Researcher: The target is a DUF1993 domain-containing protein from Gammaproteobacteria: MIELQPLLLRYLQQLIQLLEKIPEECFQASLAPDMFSLAEQARIASNYSLRLYCPLIRQPVPQFDQQELSKSALLQEVSQRRDYLRRQPAVTELSDARRINERAGFADLELSEPHFIQHYGLPNFFFHLSMVYAIARQHGVALSKADFDGYHDYPGGFSFIQPGSDE

The starting binder is a nanobody, numbered sequentially along its chain: DVQLQASGGGSVQAGGSLRLSCVASQNVSIFSFLGWYRQVPGSQRERVALIIDGKKTYAGSVEGRFTISRDNAKNSIYLQMNNLKPEDSAVYYCRAWRRDDYWGQGTQVTVSS

Co-folded model of the target and the binder:
Amino acid sequence: MIELQPLLLRYLQQLIQLLEKIPEECFQASLAPDMFSLAEQARIASNYSLRLYCPLIRQPVPQFDQQELSKSALLQEVSQRRDYLRRQPAVTELSDARRINERAGFADLELSEPHFIQHYGLPNFFFHLSMVYAIARQHGVALSKADFDGYHDYPGGFSFIQPGSDE
Amino acid sequence: DVQLQASGGGSVQAGGSLRLSCVASQNVSIFSFLGWYRQVPGSQRERVALIIDGKKTYAGSVEGRFTISRDNAKNSIYLQMNNLKPEDSAVYYCRAWRRDDYWGQGTQVTVSS
Repeated sequence: MIELQPLLLRYLQQLIQLLEKIPEECFQASLAPDMFSLAEQARIASNYSLRLYCPLIRQPVPQFDQQELSKSALLQEVSQRRDYLRRQPAVTELSDARRINERAGFADLELSEPHFIQHYGLPNFFFHLSMVYAIARQHGVALSKADFDGYHDYPGGFSFIQPGSDE
Repeated sequence: DVQLQASGGGSVQAGGSLRLSCVASQNVSIFSFLGWYRQVPGSQRERVALIIDGKKTYAGSVEGRFTISRDNAKNSIYLQMNNLKPEDSAVYYCRAWRRDDYWGQGTQVTVSS
């Protein structure tokens, strides 16, 4: 049994909480000049959640992109995707026989449902989520793995690499 | 702790120029972003200019007229304001951010028609 919907909803909620902690000014930052900004990474990540799920329930992917990539606009569109996803029927199995068509950059893919989800969709979802986290951390936003996954817990001010911080 | 000292404000006629300066008590290269903001009484502060990742961005109302810069050797950031308009009248604040938020005390700019 697959729990895809709860997984996607959890990480959309974590994305909202990450974005709330990030200063507006950092939303236009990127890891490299030719890479997507933090704001674009967040939009792409949240859109992947529906690009993963909608084909499985045979629905078109709804459009929630706002005109702007401001903090308030992104919080609104990610929340709209989460709320839409929450209302959808559960997917409990993936079909080896059904094929999903997907455009990946300039490549046209045809993948079984398990392959589409496990080898393409979820890896891309987490890739873009990780970019939001990484860009924010590079700019000194006070985040930890707990903010990313909601499972980890650390004492305030903890550092793995600072000598004597536990002393 | 970091302290920011803003200066260079004053009164000027429309079409004039001013250069604002902000001196930090520490090296400005340690901050994630640096900026200039302005506030008219009764309004929220608005972003005027920002440096992040070496990239400079501006509010639409000042683009082409204002230039933000920094001098790491002098621990300073600057705002060159050209072709000033009465609507540019405000208190201007410098800001530095890395984990903590630091603001200058403000410097008044008044543009008369």

How does it sit?

Modeller: All the complexes and binding outcomes here are computed, not measured. On one side of the site, binder Phe33 lies against target Pro23, Glu25 and Cys26, and binder Trp97 meets that proline. Target Glu25 also receives a salt bridge from Arg95, a hydrogen bond from Tyr37 and packing from Leu50. On the other side, binder Ser32 and Asp53 hydrogen-bond to target His139. Binder Ile52 spans both sides.

Researcher: Is the variant with Phe33 to Arg and Asp53 to Glu predicted to bind more strongly?

Modeller: No, far more weakly, with no reliable pose. Arginine puts a charge where a ring rested on target Pro23 and Cys26, while the longer glutamate may misplace the hydrogen bonds to target His139 and the Ser30 backbone. Either swap could be responsible.

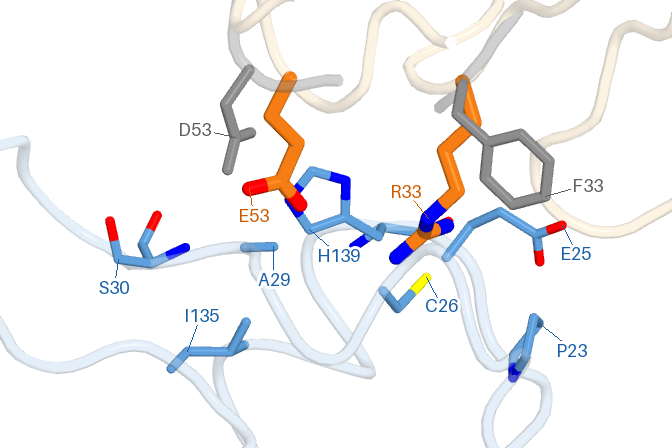
Phe33 to Arg and Asp53 to Glu overlaid on the earlier pose, with old side chains gray, new ones orange and target residues, including Pro23 and His139, blue. These views use one predicted model apiece and draw its polar contacts as dashes; the text goes by what most predictions agree on, which may be fewer bonds.

Researcher: Are Ser32 to Arg and Leu50 to Phe likely to harm binding?

Modeller: Yes, they are predicted to be very harmful. Ser32 bonded to target His139 and Leu50 touched target Glu25, but the variant cannot be placed with confidence. Arginine may be too bulky for the serine's spot, though the pair leaves the cause open.

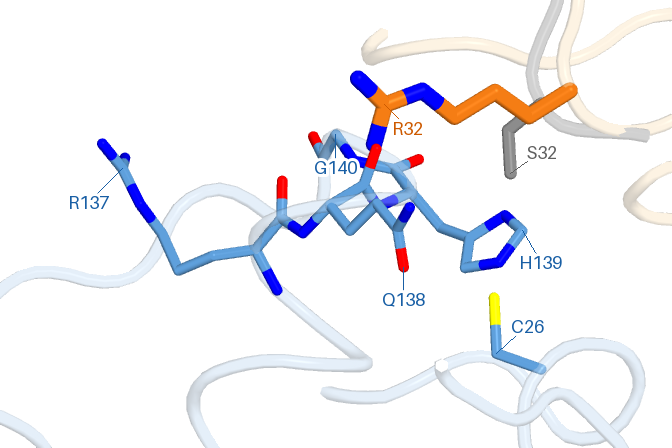
Ser32 to Arg on the earlier pose, near target Gln138 and His139.

Researcher: Do Trp97 to Leu and Arg98 to Leu reduce the binder's hold?

Modeller: Yes, the predicted hold is greatly reduced, and the pose is uncertain. In CDR3, Trp97 lay against target Pro23, while Arg98 grazed target Gln138 through Gly140. Leucines may lack the breadth or polarity to replace them.

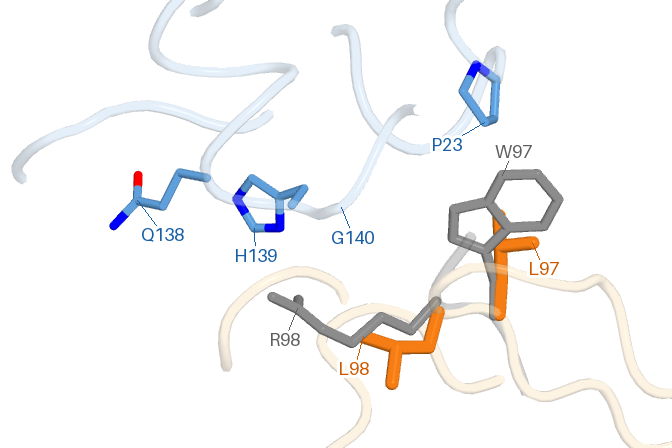
Trp97 to Leu and Arg98 to Leu on the earlier pose, near target Pro23 and Gln138.

Researcher: Does binding rise after Ser32 to Leu alone?

Modeller: No, predicted binding falls sharply, leaving no dependable pose. Serine hydrogen-bonded to both the backbone and side chain of target His139. Leucine has no hydroxyl and probably crowds that close approach.

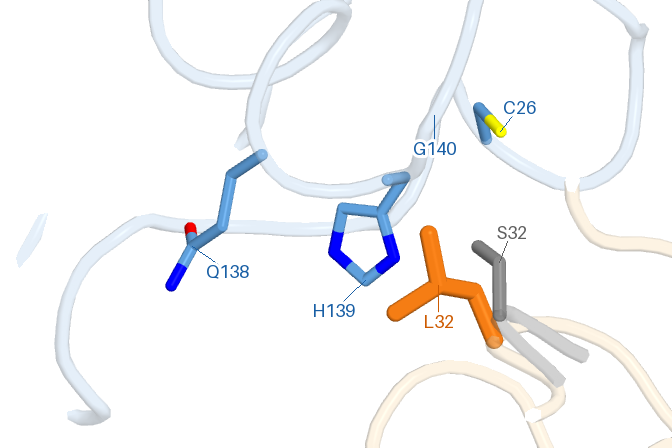
Ser32 to Leu on the earlier pose, near target Cys26 and His139.

Researcher: How do Lys55 to Arg and Asp100 to Ser alter recognition of the target?

Modeller: Modelled recognition worsens. Neither original residue had a steady target contact, and the variant's placement is unclear, so the contacts do not explain the loss.

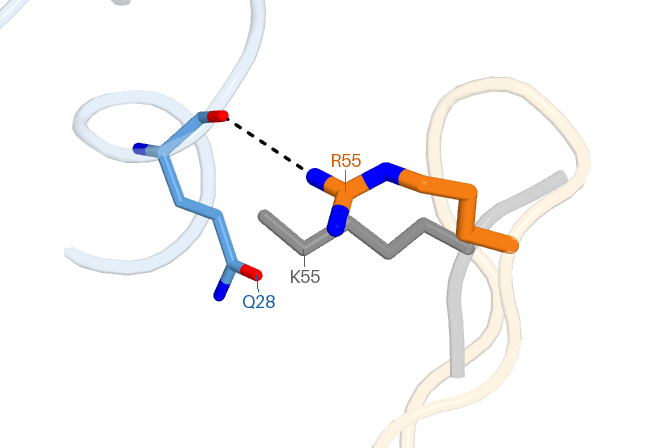
Lys55 to Arg, with target Gln28.

Researcher: Is the Ser32 to His variant predicted to bind more strongly?

Modeller: No, much more weakly, without a convincing pose. Histidine can form hydrogen bonds, yet apparently cannot replace serine against target His139. This suggests that small size matters here.

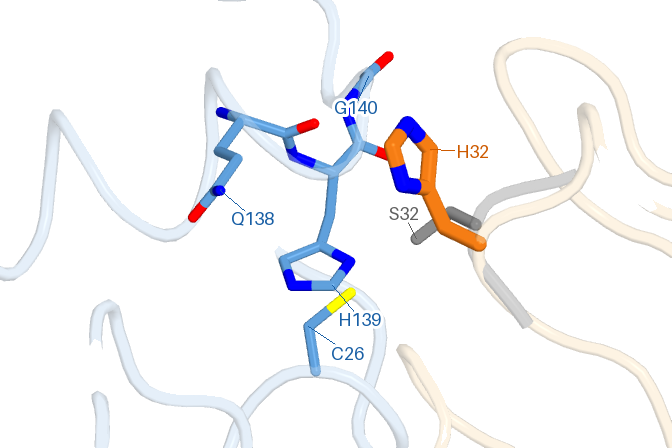
Ser32 to His on the earlier pose, near target His139 and Gly140.

Researcher: Are Asp53 to Tyr and Lys56 to Glu likely to be harmful?

Modeller: Yes, the expected harm is large, and no clear pose emerges. Lys56 had no lasting contact, whereas Asp53 linked target Ser30 and His139. A bulky ring could break that link, although the charge reversal at 56 may also matter.

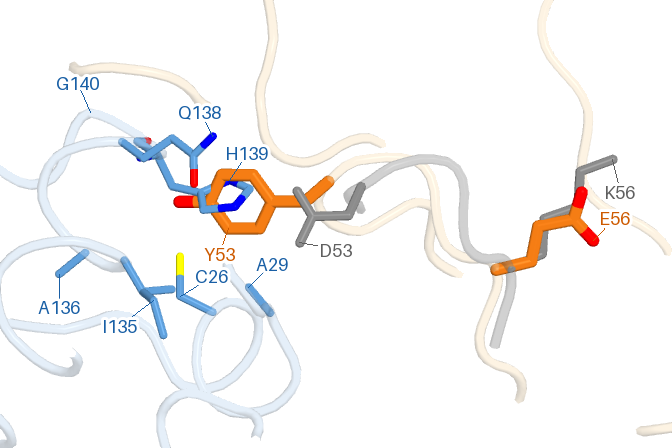
Asp53 to Tyr and Lys56 to Glu on the earlier pose, near target Ala29 and His139.

Researcher: Does Lys55 to His loosen the hold?

Modeller: Yes, the computed hold is much weaker, with no trustworthy placement. Lys55 had no consistent partner on the target, so direct contacts cannot account for this.

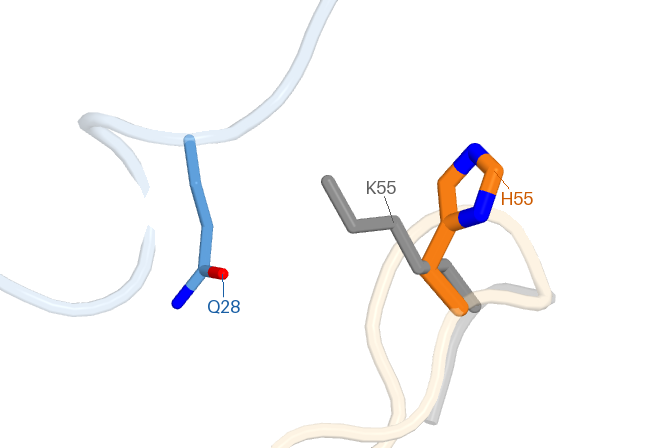
Lys55 to His, with target Gln28.

Researcher: Does binding rise after Lys56 to Ala?

Modeller: Yes, predicted binding rises, and this becomes the best design so far. Neither lysine nor alanine steadily touches the target. The effect may be indirect, perhaps through the shape of CDR2.

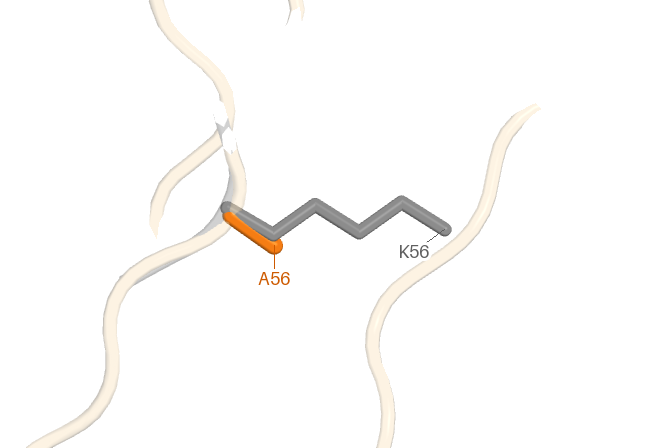
Lys56 to Ala, with no target residue close enough to draw.

Researcher: With Ala56 kept, how do Leu50 to Phe and Arg99 to Gly alter recognition?

Modeller: Predicted recognition improves, and both swaps carry forward. Phe50 keeps leucine's contact with target Glu25 and also reaches Gln28, while binder Arg47 now rests against target Glu24 and Glu25. Arg99 brushed target Gly140 and Ala142, and Gly99 brushes His139 and Gly140. The broader ring may cover the helix better, or glycine may let CDR3 settle.

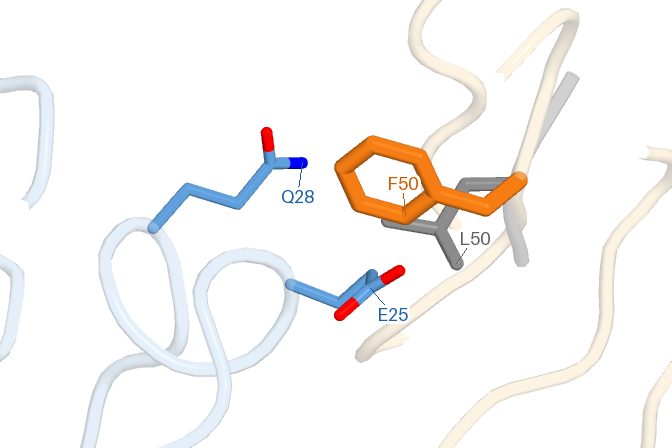
Leu50 to Phe, with target Glu25 and Gln28.

Researcher: Are Trp97 to Leu and Arg98 to Asn predicted to strengthen that design's binding?

Modeller: No, it appears to bind far more weakly, and the pose is unresolved. In the best design so far, Trp97 covers target Pro23, Gly140 and Val141, while Arg98 bonds to the target's Gln138 backbone and leans on His139. The smaller replacements probably cannot reach as far.

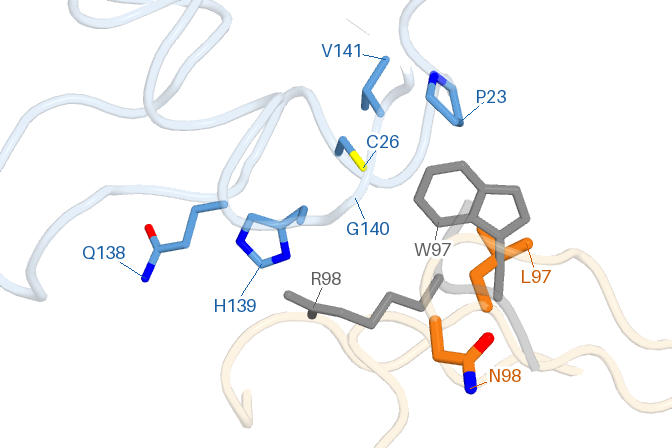
Trp97 to Leu and Arg98 to Asn on the earlier pose, near target Pro23, Gln138 and Val141.

Researcher: Are Phe50 back to Leu and Trp97 to Phe likely to do harm?

Modeller: Yes, the predicted harm is severe. Leu50 keeps target Glu25 but loses Gln28, and Phe97 keeps target Pro23 but loses Gly140 and Val141. Binder Arg47 also leaves target Glu24 and Glu25, and binder Ile52 loses target Cys26. Shrinking both side chains seems to loosen the surrounding interface.

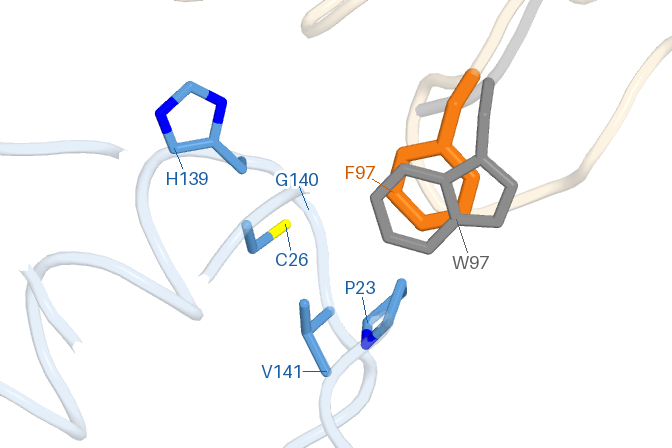
Trp97 to Phe, with target Pro23, Gly140 and Val141.

Researcher: Do Phe33 to Arg and Gly99 to Phe reduce the hold?

Modeller: Yes, the modelled hold drops steeply, with no reliable pose. Arginine may again be a poor match for target Pro23 and Cys26, and a ring at 99 could crowd target His139 and Gly140, which glycine only skimmed.

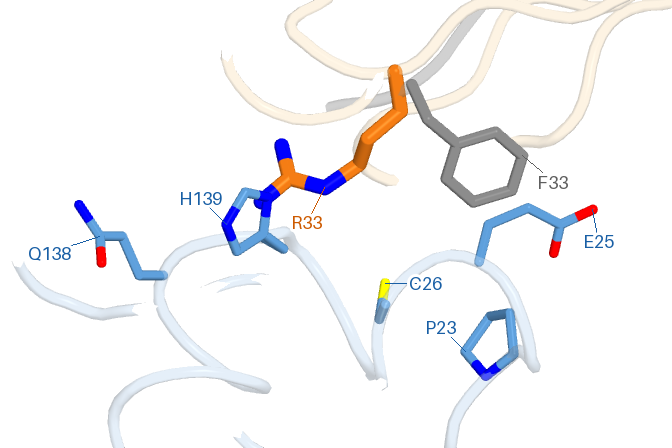
Phe33 to Arg on the earlier pose, near target Pro23, Glu25 and Cys26.

Researcher: Does binding rise after Phe50 to Asn and Asp53 to Tyr?

Modeller: No, computed binding falls a long way, and placement is uncertain. The swaps remove the ring against target Glu25 and Gln28, and the compact acid that touched target Ala29 and bonded to Ser30 and His139. Either loss could be costly.

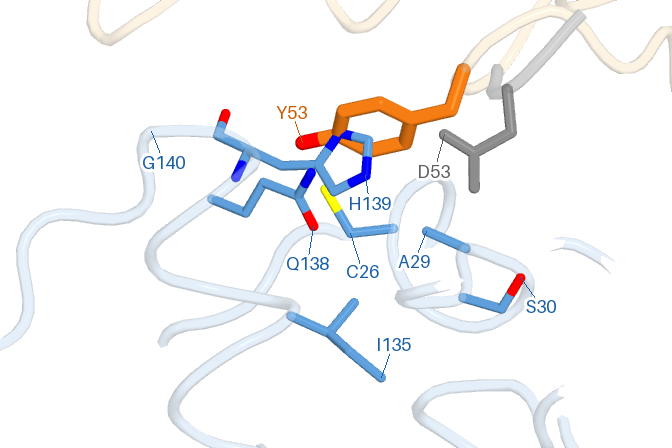
Asp53 to Tyr on the earlier pose, near target Ala29, Ser30 and His139.

Researcher: How do Lys55 to Leu and Arg98 to Asn alter recognition?

Modeller: Predicted recognition becomes far worse, without a settled pose. Lys55 only grazed target Gln28, while Arg98 reached the target's Gln138 backbone, which asparagine may be too short to do. Position 55 was sensitive on its own earlier, so either swap may contribute.

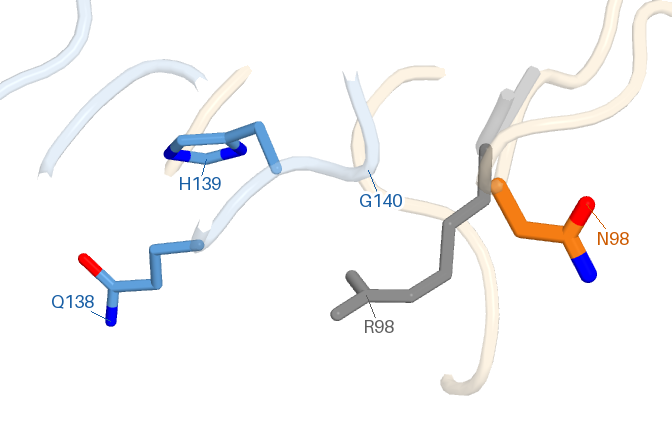
Arg98 to Asn on the earlier pose, near target Gln138 and His139.

Researcher: Is the variant with Phe33 to Ile and Lys55 to Arg predicted to bind more strongly?

Modeller: Yes, it appears to, and both swaps are kept. Ile33 retains target Pro23 and Glu25 but gives up Cys26. Binder Trp97 now reaches target Cys26 and His139, and binder Gly99 forms a backbone-to-backbone hydrogen bond with target Gly140. Arg55 brushes target Gln28, as lysine did, and also Ser30. A smaller hydrophobic residue at 33 may let CDR3 move closer, though neither swap is isolated.

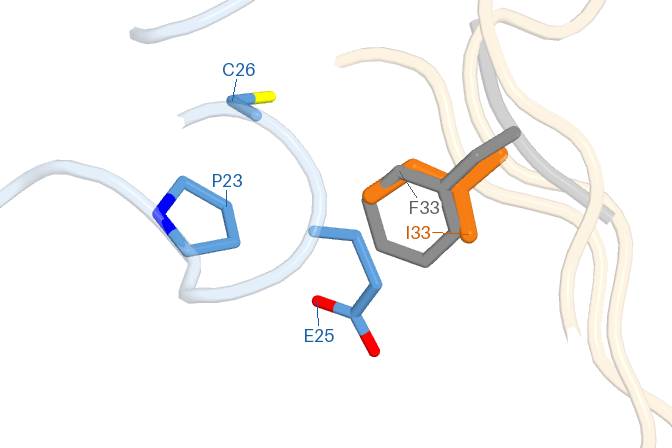
Phe33 to Ile, with target Pro23, Glu25 and Cys26.

Researcher: Which design is best overall?

Modeller: That one, predicted to bind far better than the start, with a confidently modelled interface. It carries Phe33 to Ile, Leu50 to Phe, Lys55 to Arg, Lys56 to Ala and Arg99 to Gly: DVQLQASGGGSVQAGGSLRLSCVASQNVSIFSILGWYRQVPGSQRERVAFIIDGRATYAGSVEGRFTISRDNAKNSIYLQMNNLKPEDSAVYYCRAWRGDDYWGQGTQVTVSS

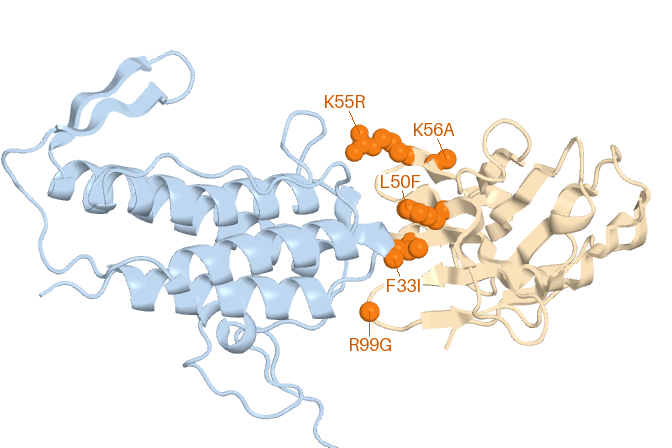
The final complex, with the target pale blue, the binder pale orange and side chains that differ from the start as orange spheres.

Researcher: What does this target want from a binder?

Modeller: The predictions favor compact polar partners for target His139, namely Ser32 and Asp53, with Ile52 packed alongside. They favor broad rings at binder positions 50 and 97: phenylalanine over target Glu25 and Gln28, and tryptophan between target Pro23 and Val141. Position 33 appears to suit a hydrophobic side chain such as isoleucine, while long Arg98 and tiny Gly99 hydrogen-bond to the target's backbone. Binder Tyr37, Arg47 and Arg95 surround target Glu25, and binder Thr57 bonds to target Gln28, though no swap tests these.

At the binder's edge, the predictions favor alanine at 56 and lysine or arginine at 55. They argue against enlarging 32 or 53, putting arginine at 33, or shrinking 97 or 98. Of those warnings, only the one for position 32 rests on single swaps.